Antibody variants against a Paenibacillus CDI immunity protein domain-containing protein

Target sequence: MDYDNEKNRKMVLSYYKVLGDDRFLTILDSYSKAEGYGVEAVWCVFAHEFKSWEEDYFGDTGVIYFFDYPIVPEEESVILDNEVFIKYLKEASAEYLTRHPDQLATVEDYIIRIEKEFVSN

Starting antibody Fv, numbered sequentially along each chain: VH: QVQLVQSGAEVKKPGASVKVSCKASGYYLRRYHAHWVRQAPGQGLEWMGRITAILGLLKYAPRLQDRVTMTRDTSTSTVYMELSSLRSEDTAVYYCARSPVREPPGEYWGQGTTVTVSS VL: DVVMTQSPLSLPVTLGQPASISCKSSQSVLNDDGINFLNWFQQRPGQSPRRLIYEASNRDSGVPDRFSGSGSGTDFTLKISRVEAEDVGVYYCMQHKYDPYTFGQGTRLEIK

Computed backbone of the complex, before any changes:
Amino acid sequence: MDYDNEKNRKMVLSYYKVLGDDRFLTILDSYSKAEGYGVEAVWCVFAHEFKSWEEDYFGDTGVIYFFDYPIVPEEESVILDNEVFIKYLKEASAEYLTRHPDQLATVEDYIIRIEKEFVSN
Amino acid sequence: QVQLVQSGAEVKKPGASVKVSCKASGYYLRRYHAHWVRQAPGQGLEWMGRITAILGLLKYAPRLQDRVTMTRDTSTSTVYMELSSLRSEDTAVYYCARSPVREPPGEYWGQGTTVTVSS
Amino acid sequence: DVVMTQSPLSLPVTLGQPASISCKSSQSVLNDDGINFLNWFQQRPGQSPRRLIYEASNRDSGVPDRFSGSGSGTDFTLKISRVEAEDVGVYYCMQHKYDPYTFGQGTRLEIK
């Protein structure tokens, strides 16, 4: 499966844009605890948050982003492996830091912790 | 609190189709698995199938799989069940039931929709 | 299909006395994590079903403590310690470990 493509990238970056800068550090904190984050129509959920017997189980590793009306006209979901998840998270973090350069140390500390949580698996 | 409101009673002839709707209050549809259960007059409960919350995966009871279609519309918080090639034994009350993701089924139930199949 | 067998099918009970309903499955509904995929529902006359018990023994919110569930694997019991007039109705067990989900035949509880 090729997870790294322009469609997936745009959709995942829109997750961070829709949730906004006010939530960005909260999102990173949740990820550092291996927990997804979302509100109403926009969610991120990690594979380990599903038991293998659950009906929406999609594997042992990776992450799903899902989007609903009114964020998208029709419900959509995007599944990523951990490596592409980290890649797009770093892209979103770089954009956040152009607007919030004073948060560099905080964001970098979170990214190191999140990588340790997901990439060494 | 989640409330489920189903479409009204229907009278159909054998061979026709019926489509029953079930609307949830609010915008939490994608966080709830949806199930359909029916009950013939004076009889017990029969599970018809489900549509899963996040991936929208369908599972139908084998006895009905050739005749039942379940769909959803997240923009209106509504799920649908369509049963085709109706027979007199399809006369029943049709219930939608929902539960949150990762919780046991059947937490919330609609009021039921009576479907009568008669010539 | 997993067959769920309830007994008795008809249960006349004197008000204030205990009631007990048995449910047996043709296959174990206990998973590897020690969870029984077994629910109990109550259906009062003219009403939709209402879940009383999930995972064999956990009461749903708002269910009176006179209702209790027990059992594991293939054998399950719903007990009502003191039957009240509002308890009249049909009680169903349901397994949800295997597709299709299946219900017992129902136990009609009546006040005699």
């Amino acid at each position: 499966m090729d997870y790294d493509n322009e469609k997936n990238r745009k959709m995942v970056l829109s997750y961070y844009k829709v949730l906004g800068d006010d939530r960005f550090l909260t999102i990173l904190d949740s990820y550092s605890k291996a927990e997804g984050y979302g509100v109403e129509a926009v969610w991120c959920v990690f594979a380990h948050e599903f038991k293998s017997w659950e009906e929406d189980y999609f594997g042992d590793t990776g992450v799903i982003y899902f989007f609903d009306y009114p964020i998208v006209p029709e419900e959509e979901s995007v599944i990523l492996d951990n490596e592409v998840f980290i890649k797009y998270l770093k892209e979103a973090s770089a954009e956040y830091l152009t607007r919030h350069p004073d948060q560099l140390a905080t964001v970098e500390d979170y990214i190191i912790r999140i990588e340790k949580e997901f990439v060494s698996n | 609190q989640v409330q489920l409101v189903q479409s009204g009673a229907e009278v159909k002839k054998p061979g026709a189709s019926v489509k029953v709707s079930c609307k949830a209050s609010g915008y939490y549809l994608r966080r709830y698995h949806a199930h359909w259960v029916r009950q013939a007059p004076g009889q017990g409960l029969e599970w018809m199938g489900r549509i899963t919350a996040i991936l929208g995966l369908l599972k139908y009871a084998p006895r009905l799989q050739d005749r039942v279609t379940m769909t959803r519309d997240t923009s209106t918080s509504t799920v649908y069940m369509e049963l085709s090639s109706l027979r007199s034994e399809d006369t029943a009350v049709y219930y939608c039931a929902r539960s949150p993701v990762r919780e046991p089924p059947g937490e919330y139930w609609g009021q039921g929709t009576t479907v009568t199949v008669s010539s | 299909d997993v067959v769920m067998t309830q007994s008795p099918l008809s249960l006349p009970v004197t008000l204030g006395q205990p009631a007990s309903i048995s449910c047996k499955s043709s296959q174990s509904v206990l998973n590897d994590d020690g969870i029984n995929f077994l629910n109990w529902f109550q259906q009062r006359p003219g009403q939709s079903p209402r879940r009383l018990i999930y995972e064999a023994s956990n009461r749903d919110s708002g269910v009176p403590d006179r209702f209790s569930g027990s059992g594991s694997g293939t054998d399950f019991t719903l007990k009502i310690s003191r039957v009240e007039a509002e308890d009249v109705g049909v009680y169903y067990c349901m397994q949800h470990k295997y597709d299709p989900y299946t219900f017992g035949q129902g136990t009609r509880l009546e006040i005699k």

Every structure and binding outcome here is computed rather than measured.

1. If we introduce VL D33H, should we expect the binder to improve? No, expect a decline. In the parent, the best design so far, this CDR-L1 aspartate hydrogen-bonds to target W53. With histidine, the complex cannot be modelled reliably, so the value of an acid here is only an inference.

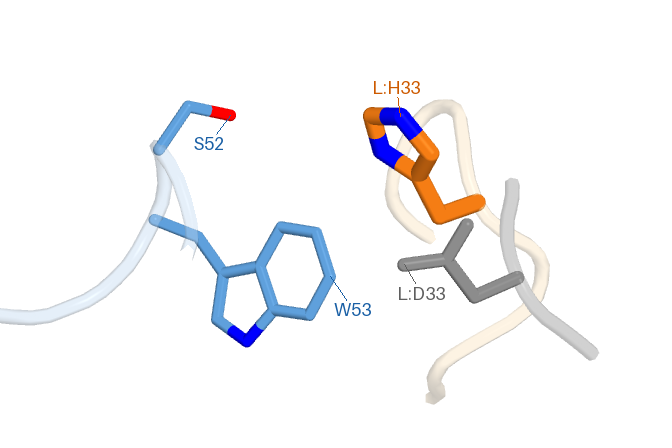
VL D33H beside target S52 and W53, with the old side chain gray, the new one orange and target residues blue. Throughout, dashed lines are the polar contacts of just the one model drawn; the description keeps to bonds found in a majority of the models.

2. Can the VH R30Y variant out-bind the parent? No, it is predicted to fall short. The CDR-H1 arginine lies against target F66 and forms salt bridges with target D68 and E75. The variant has no dependable binding geometry, plausibly because neutral tyrosine cannot replace those charge pairs.

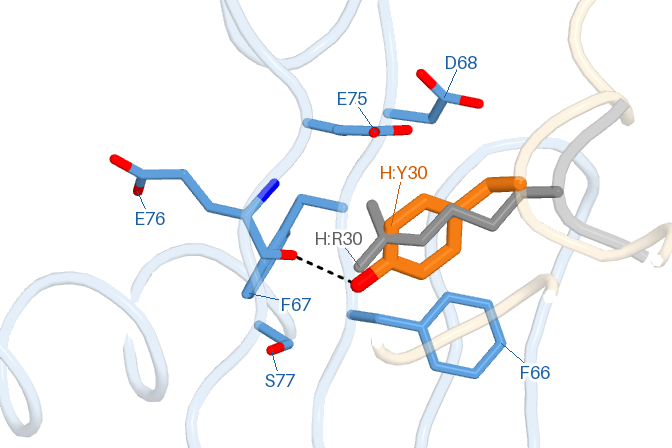
VH R30Y with target F66, D68, E75 and their neighbours.

3. Is the VL D33E variant worth pursuing for binding? Yes, it is predicted to bind better. The hydrogen bond to target W53 gives way to a salt bridge with target K51. Glutamate keeps the negative charge and adds a methylene group, which probably brings the lysine within reach. This variant becomes the parent.

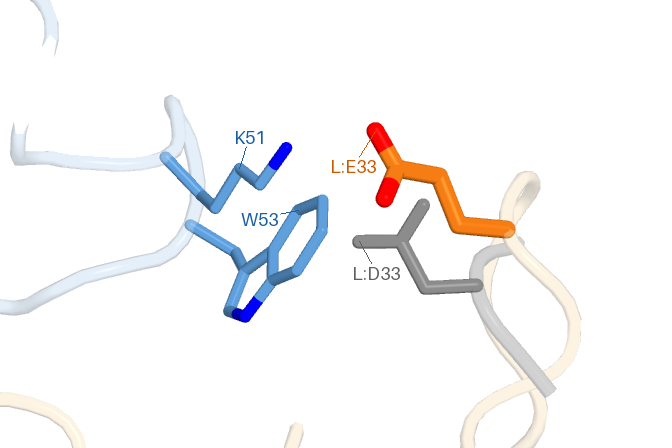
VL D33E with target K51 and W53.

4. If we introduce VH A53G, should we expect stronger binding? Yes, an improvement is expected. The CDR-H2 alanine makes a backbone hydrogen bond to target D56, whereas glycine only grazes that residue. Elsewhere, VH Y28 gains contact with target A41, and VH T74 with target E75. Glycine's small size and flexible backbone may let nearby loops settle more closely. The mutation is carried forward.

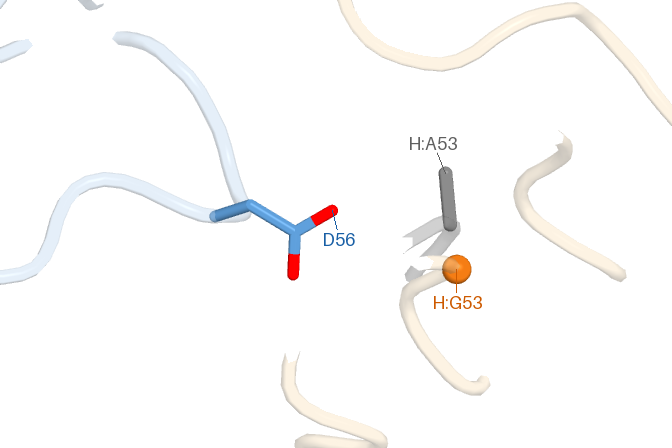
VH A53G with target D56.

5. Can the VH R31Y variant out-bind the parent? No, its predicted binding is weaker. This CDR-H1 arginine rests against target W43 and F66, but tyrosine keeps only W43. VH Y28, R30 and T74 also lose packing with target A41, D68 and E75, respectively. The hydroxyl-tipped ring may fit awkwardly and displace its neighbours.

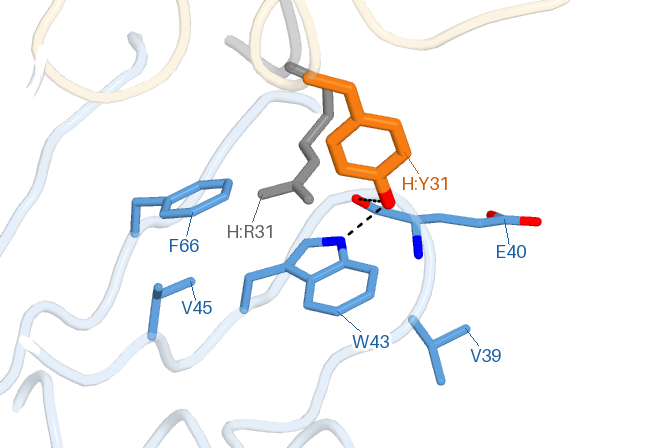
VH R31Y with target V39, E40, W43, V45 and F66.

6. Is the VL F37L variant worth pursuing? No, it is predicted to bind worse. The CDR-L1 phenylalanine packs against target W53, while leucine finds no lasting contact. Hydrophobicity alone seems insufficient: meeting the tryptophan probably takes the reach and flat face of a ring.

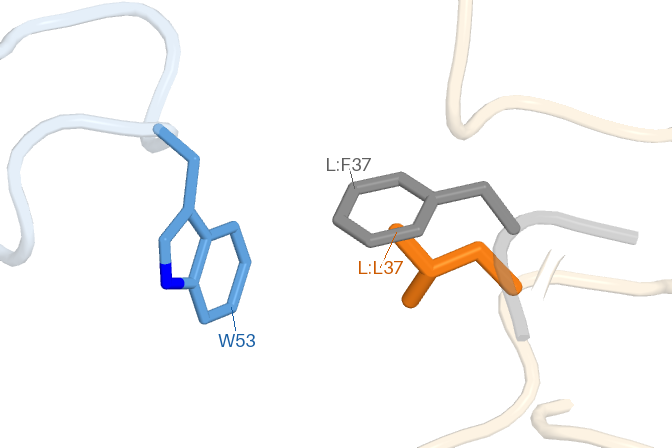
VL F37L with target W53.

7. If we introduce VH L29T, should we expect an improvement? No, expect weaker binding. The CDR-H1 leucine only brushes target D68, and threonine makes no consistent contact. VH L55 gains packing with target F58, but VH I54 loses target I64 and VH T74 loses target E75. The effect looks indirect, as though leucine supports the shape of the binding loops.

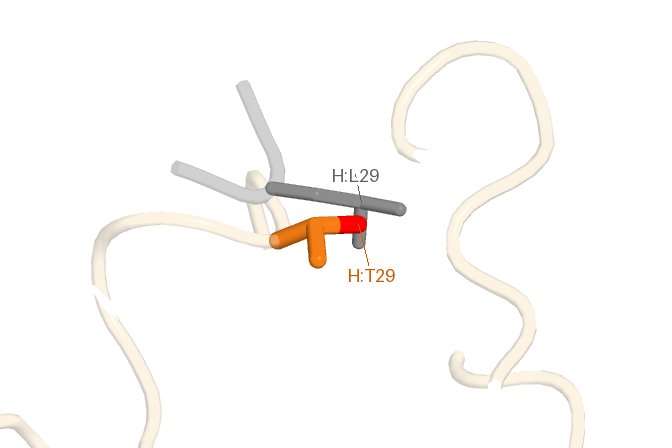
VH L29T, with no target residue near enough to draw.

8. Can the VH L29F variant out-bind the parent? No, it falls short in the prediction. Phenylalanine gives up leucine's slight touch on target D68, and again VH I54 loses target I64 while VH L55 gains target F58. Since a small polar residue and a large aromatic one both do worse, this position probably needs leucine's particular size and shape.

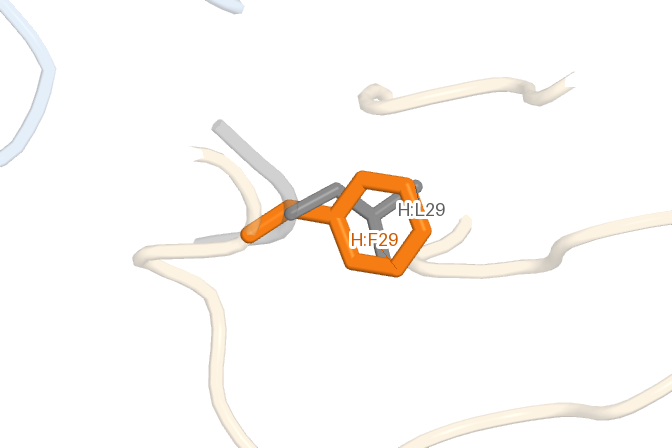
VH L29F, with no target residue close enough to show.

9. Is the VH R102H variant worth pursuing for binding? Yes, its computed binding is better. The CDR-H3 arginine hydrogen-bonds to the backbone of target E49, contacts target F50 and forms a salt bridge with target E54. Histidine packs against all three and hydrogen-bonds to E54, suggesting that a compact polar ring suits this patch better than a long charged chain. The gain comes although VH T74 loses packing with target E75 and VL E33 loses its salt bridge to target K51. This variant becomes the parent.

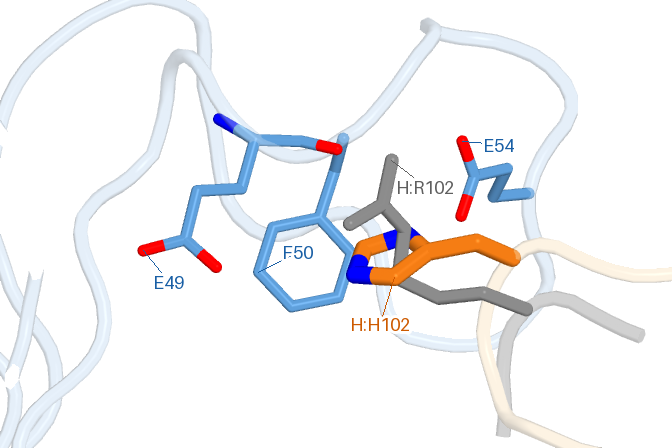
VH R102H with target E49, F50 and E54.

10. If we introduce VH L55D, should we expect the binder to improve? No, expect a large decline. The CDR-H2 leucine lies against target D56 and I64, with a backbone hydrogen bond to D56. The variant yields no trustworthy model of the complex. Aspartate likely does double harm, removing hydrophobic contact and placing a negative charge beside another.

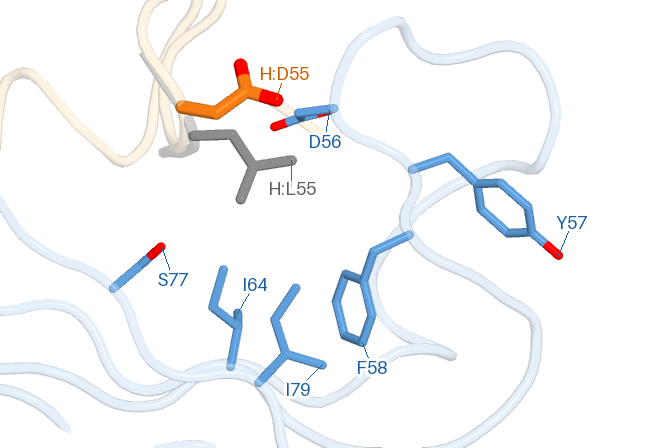
VH L55D with target D56, F58, I64 and nearby residues.

11. Can the VH G56E variant out-bind the parent? No, it is expected to bind less well. This CDR-H2 glycine just skims target D56, whereas glutamate brings its charge near target E75, probably causing repulsion. VH T74 regains packing with that residue, but VH R30 loses a hydrogen bond to the backbone of target F67. VH H33 and L55 also lose contact with target E55 and I64, respectively.

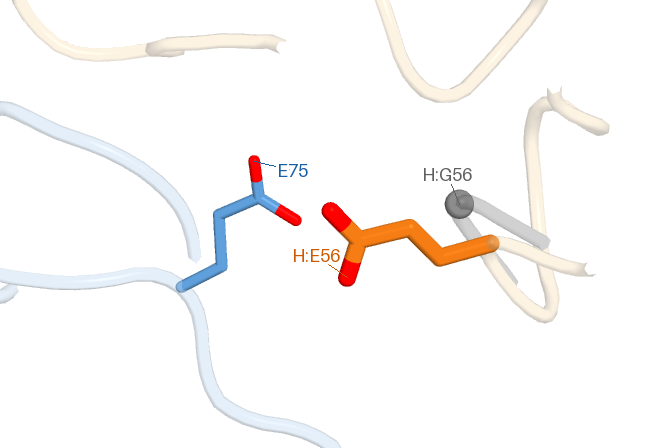
VH G56E with target E75.

12. Is the VH T52A variant worth pursuing? Not for binding, which is predicted to be about unchanged. Alanine keeps this CDR-H2 position against target E55 but loses threonine's hydrogen bond to target D56, and VH R30 loses packing with target D68. Two gains may compensate: VH H33 hydrogen-bonds to target E55, and VL E33 again pairs with target K51. The parent keeps threonine.

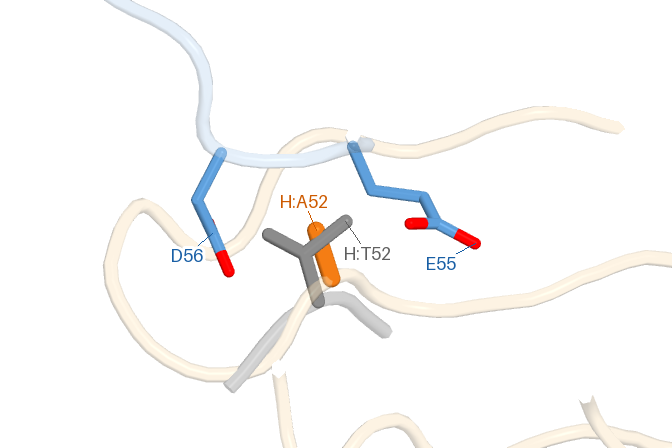
VH T52A with target E55 and D56.

13. If we introduce VH R31F, should we expect stronger binding? Yes, expect an improvement. In the current parent, arginine packs only against target W43, while phenylalanine engages both W43 and F66. That apparently outweighs VH R30 losing its packing with target E75 and its hydrogen bonds to the backbone of target F67 and E76. The contrast with tyrosine suggests that this aromatic patch prefers a ring without a hydroxyl, although the two variants have different parents. The mutation is kept.

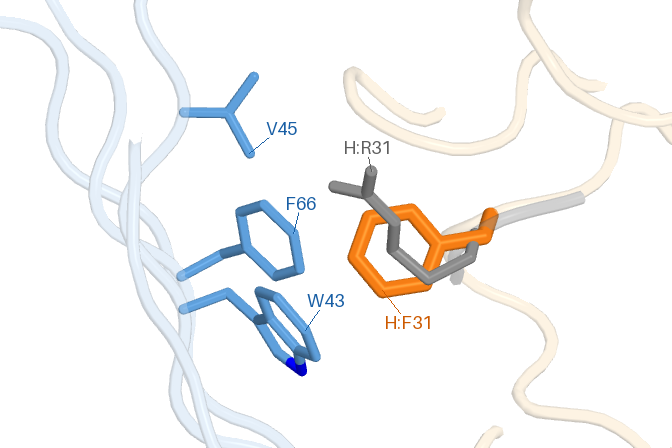
VH R31F with target W43, V45 and F66.

14. Can the VL E33D variant out-bind the parent? No, the prediction is roughly a tie. Glutamate now rests against target W53, and aspartate hydrogen-bonds to it instead. With the salt bridge to target K51 absent from this parent, the extra length may no longer offer an advantage. Glutamate stays.

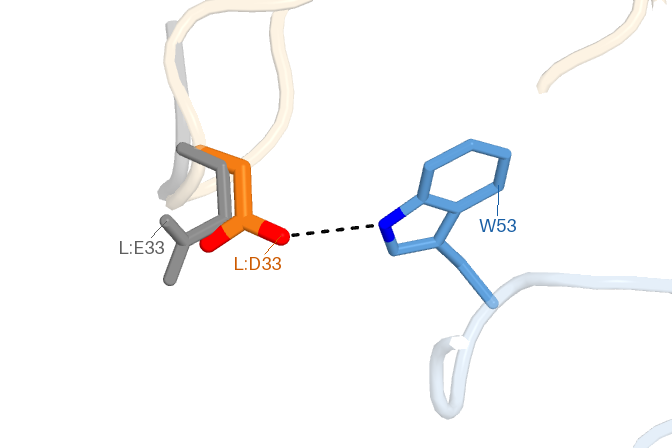
VL E33D with target W53.

The best design carries VH R31F, A53G and R102H together with VL D33E. It is predicted to bind far better than the start, and its interface is modelled with confidence.

Its sequence: VH: QVQLVQSGAEVKKPGASVKVSCKASGYYLRFYHAHWVRQAPGQGLEWMGRITGILGLLKYAPRLQDRVTMTRDTSTSTVYMELSSLRSEDTAVYYCARSPVHEPPGEYWGQGTTVTVSS VL: DVVMTQSPLSLPVTLGQPASISCKSSQSVLNDEGINFLNWFQQRPGQSPRRLIYEASNRDSGVPDRFSGSGSGTDFTLKISRVEAEDVGVYYCMQHKYDPYTFGQGTRLEIK

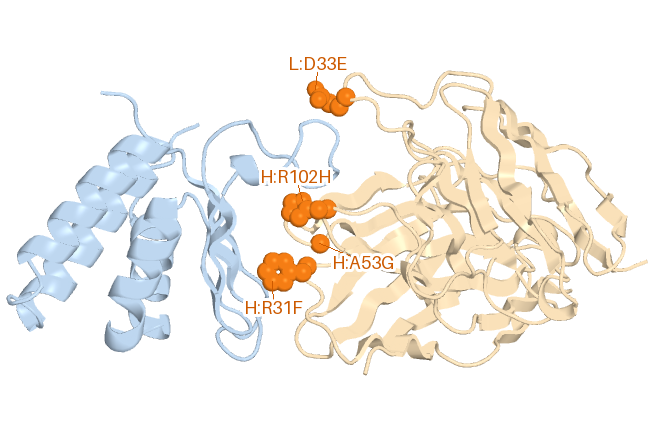
The final complex, with the target pale blue, the binder pale orange and side chains that differ from the start as orange spheres.

Overall, the predictions favor a binder that meets the target's aromatic residues with nonpolar side chains and its acids with hydrogen bonds or well-placed positive charges. They favor phenylalanine at VH 31 against target W43 and F66, and at VL 37 against target W53. Arginine at VH 30 pairs with target D68 and E75, yet histidine is preferred at VH 102, beside target E49, F50 and E54. Either acid serves at VL 33 in the final design.

In CDR-H2, the favored arrangement is a small VH G53 followed by hydrophobic I54 and L55, all making backbone hydrogen bonds to target D56 in the final model. VH 52 tolerates threonine or alanine. VH Y28, R72 and T74 and VL Y101 add polar contacts, though no variant tests them.

The predictions argue against acids at VH 56 and especially VH 55, tyrosine at VH 30 or 31, histidine at VL 33 and leucine at VL 37. They also favor keeping VH L29, even though it hardly meets the target.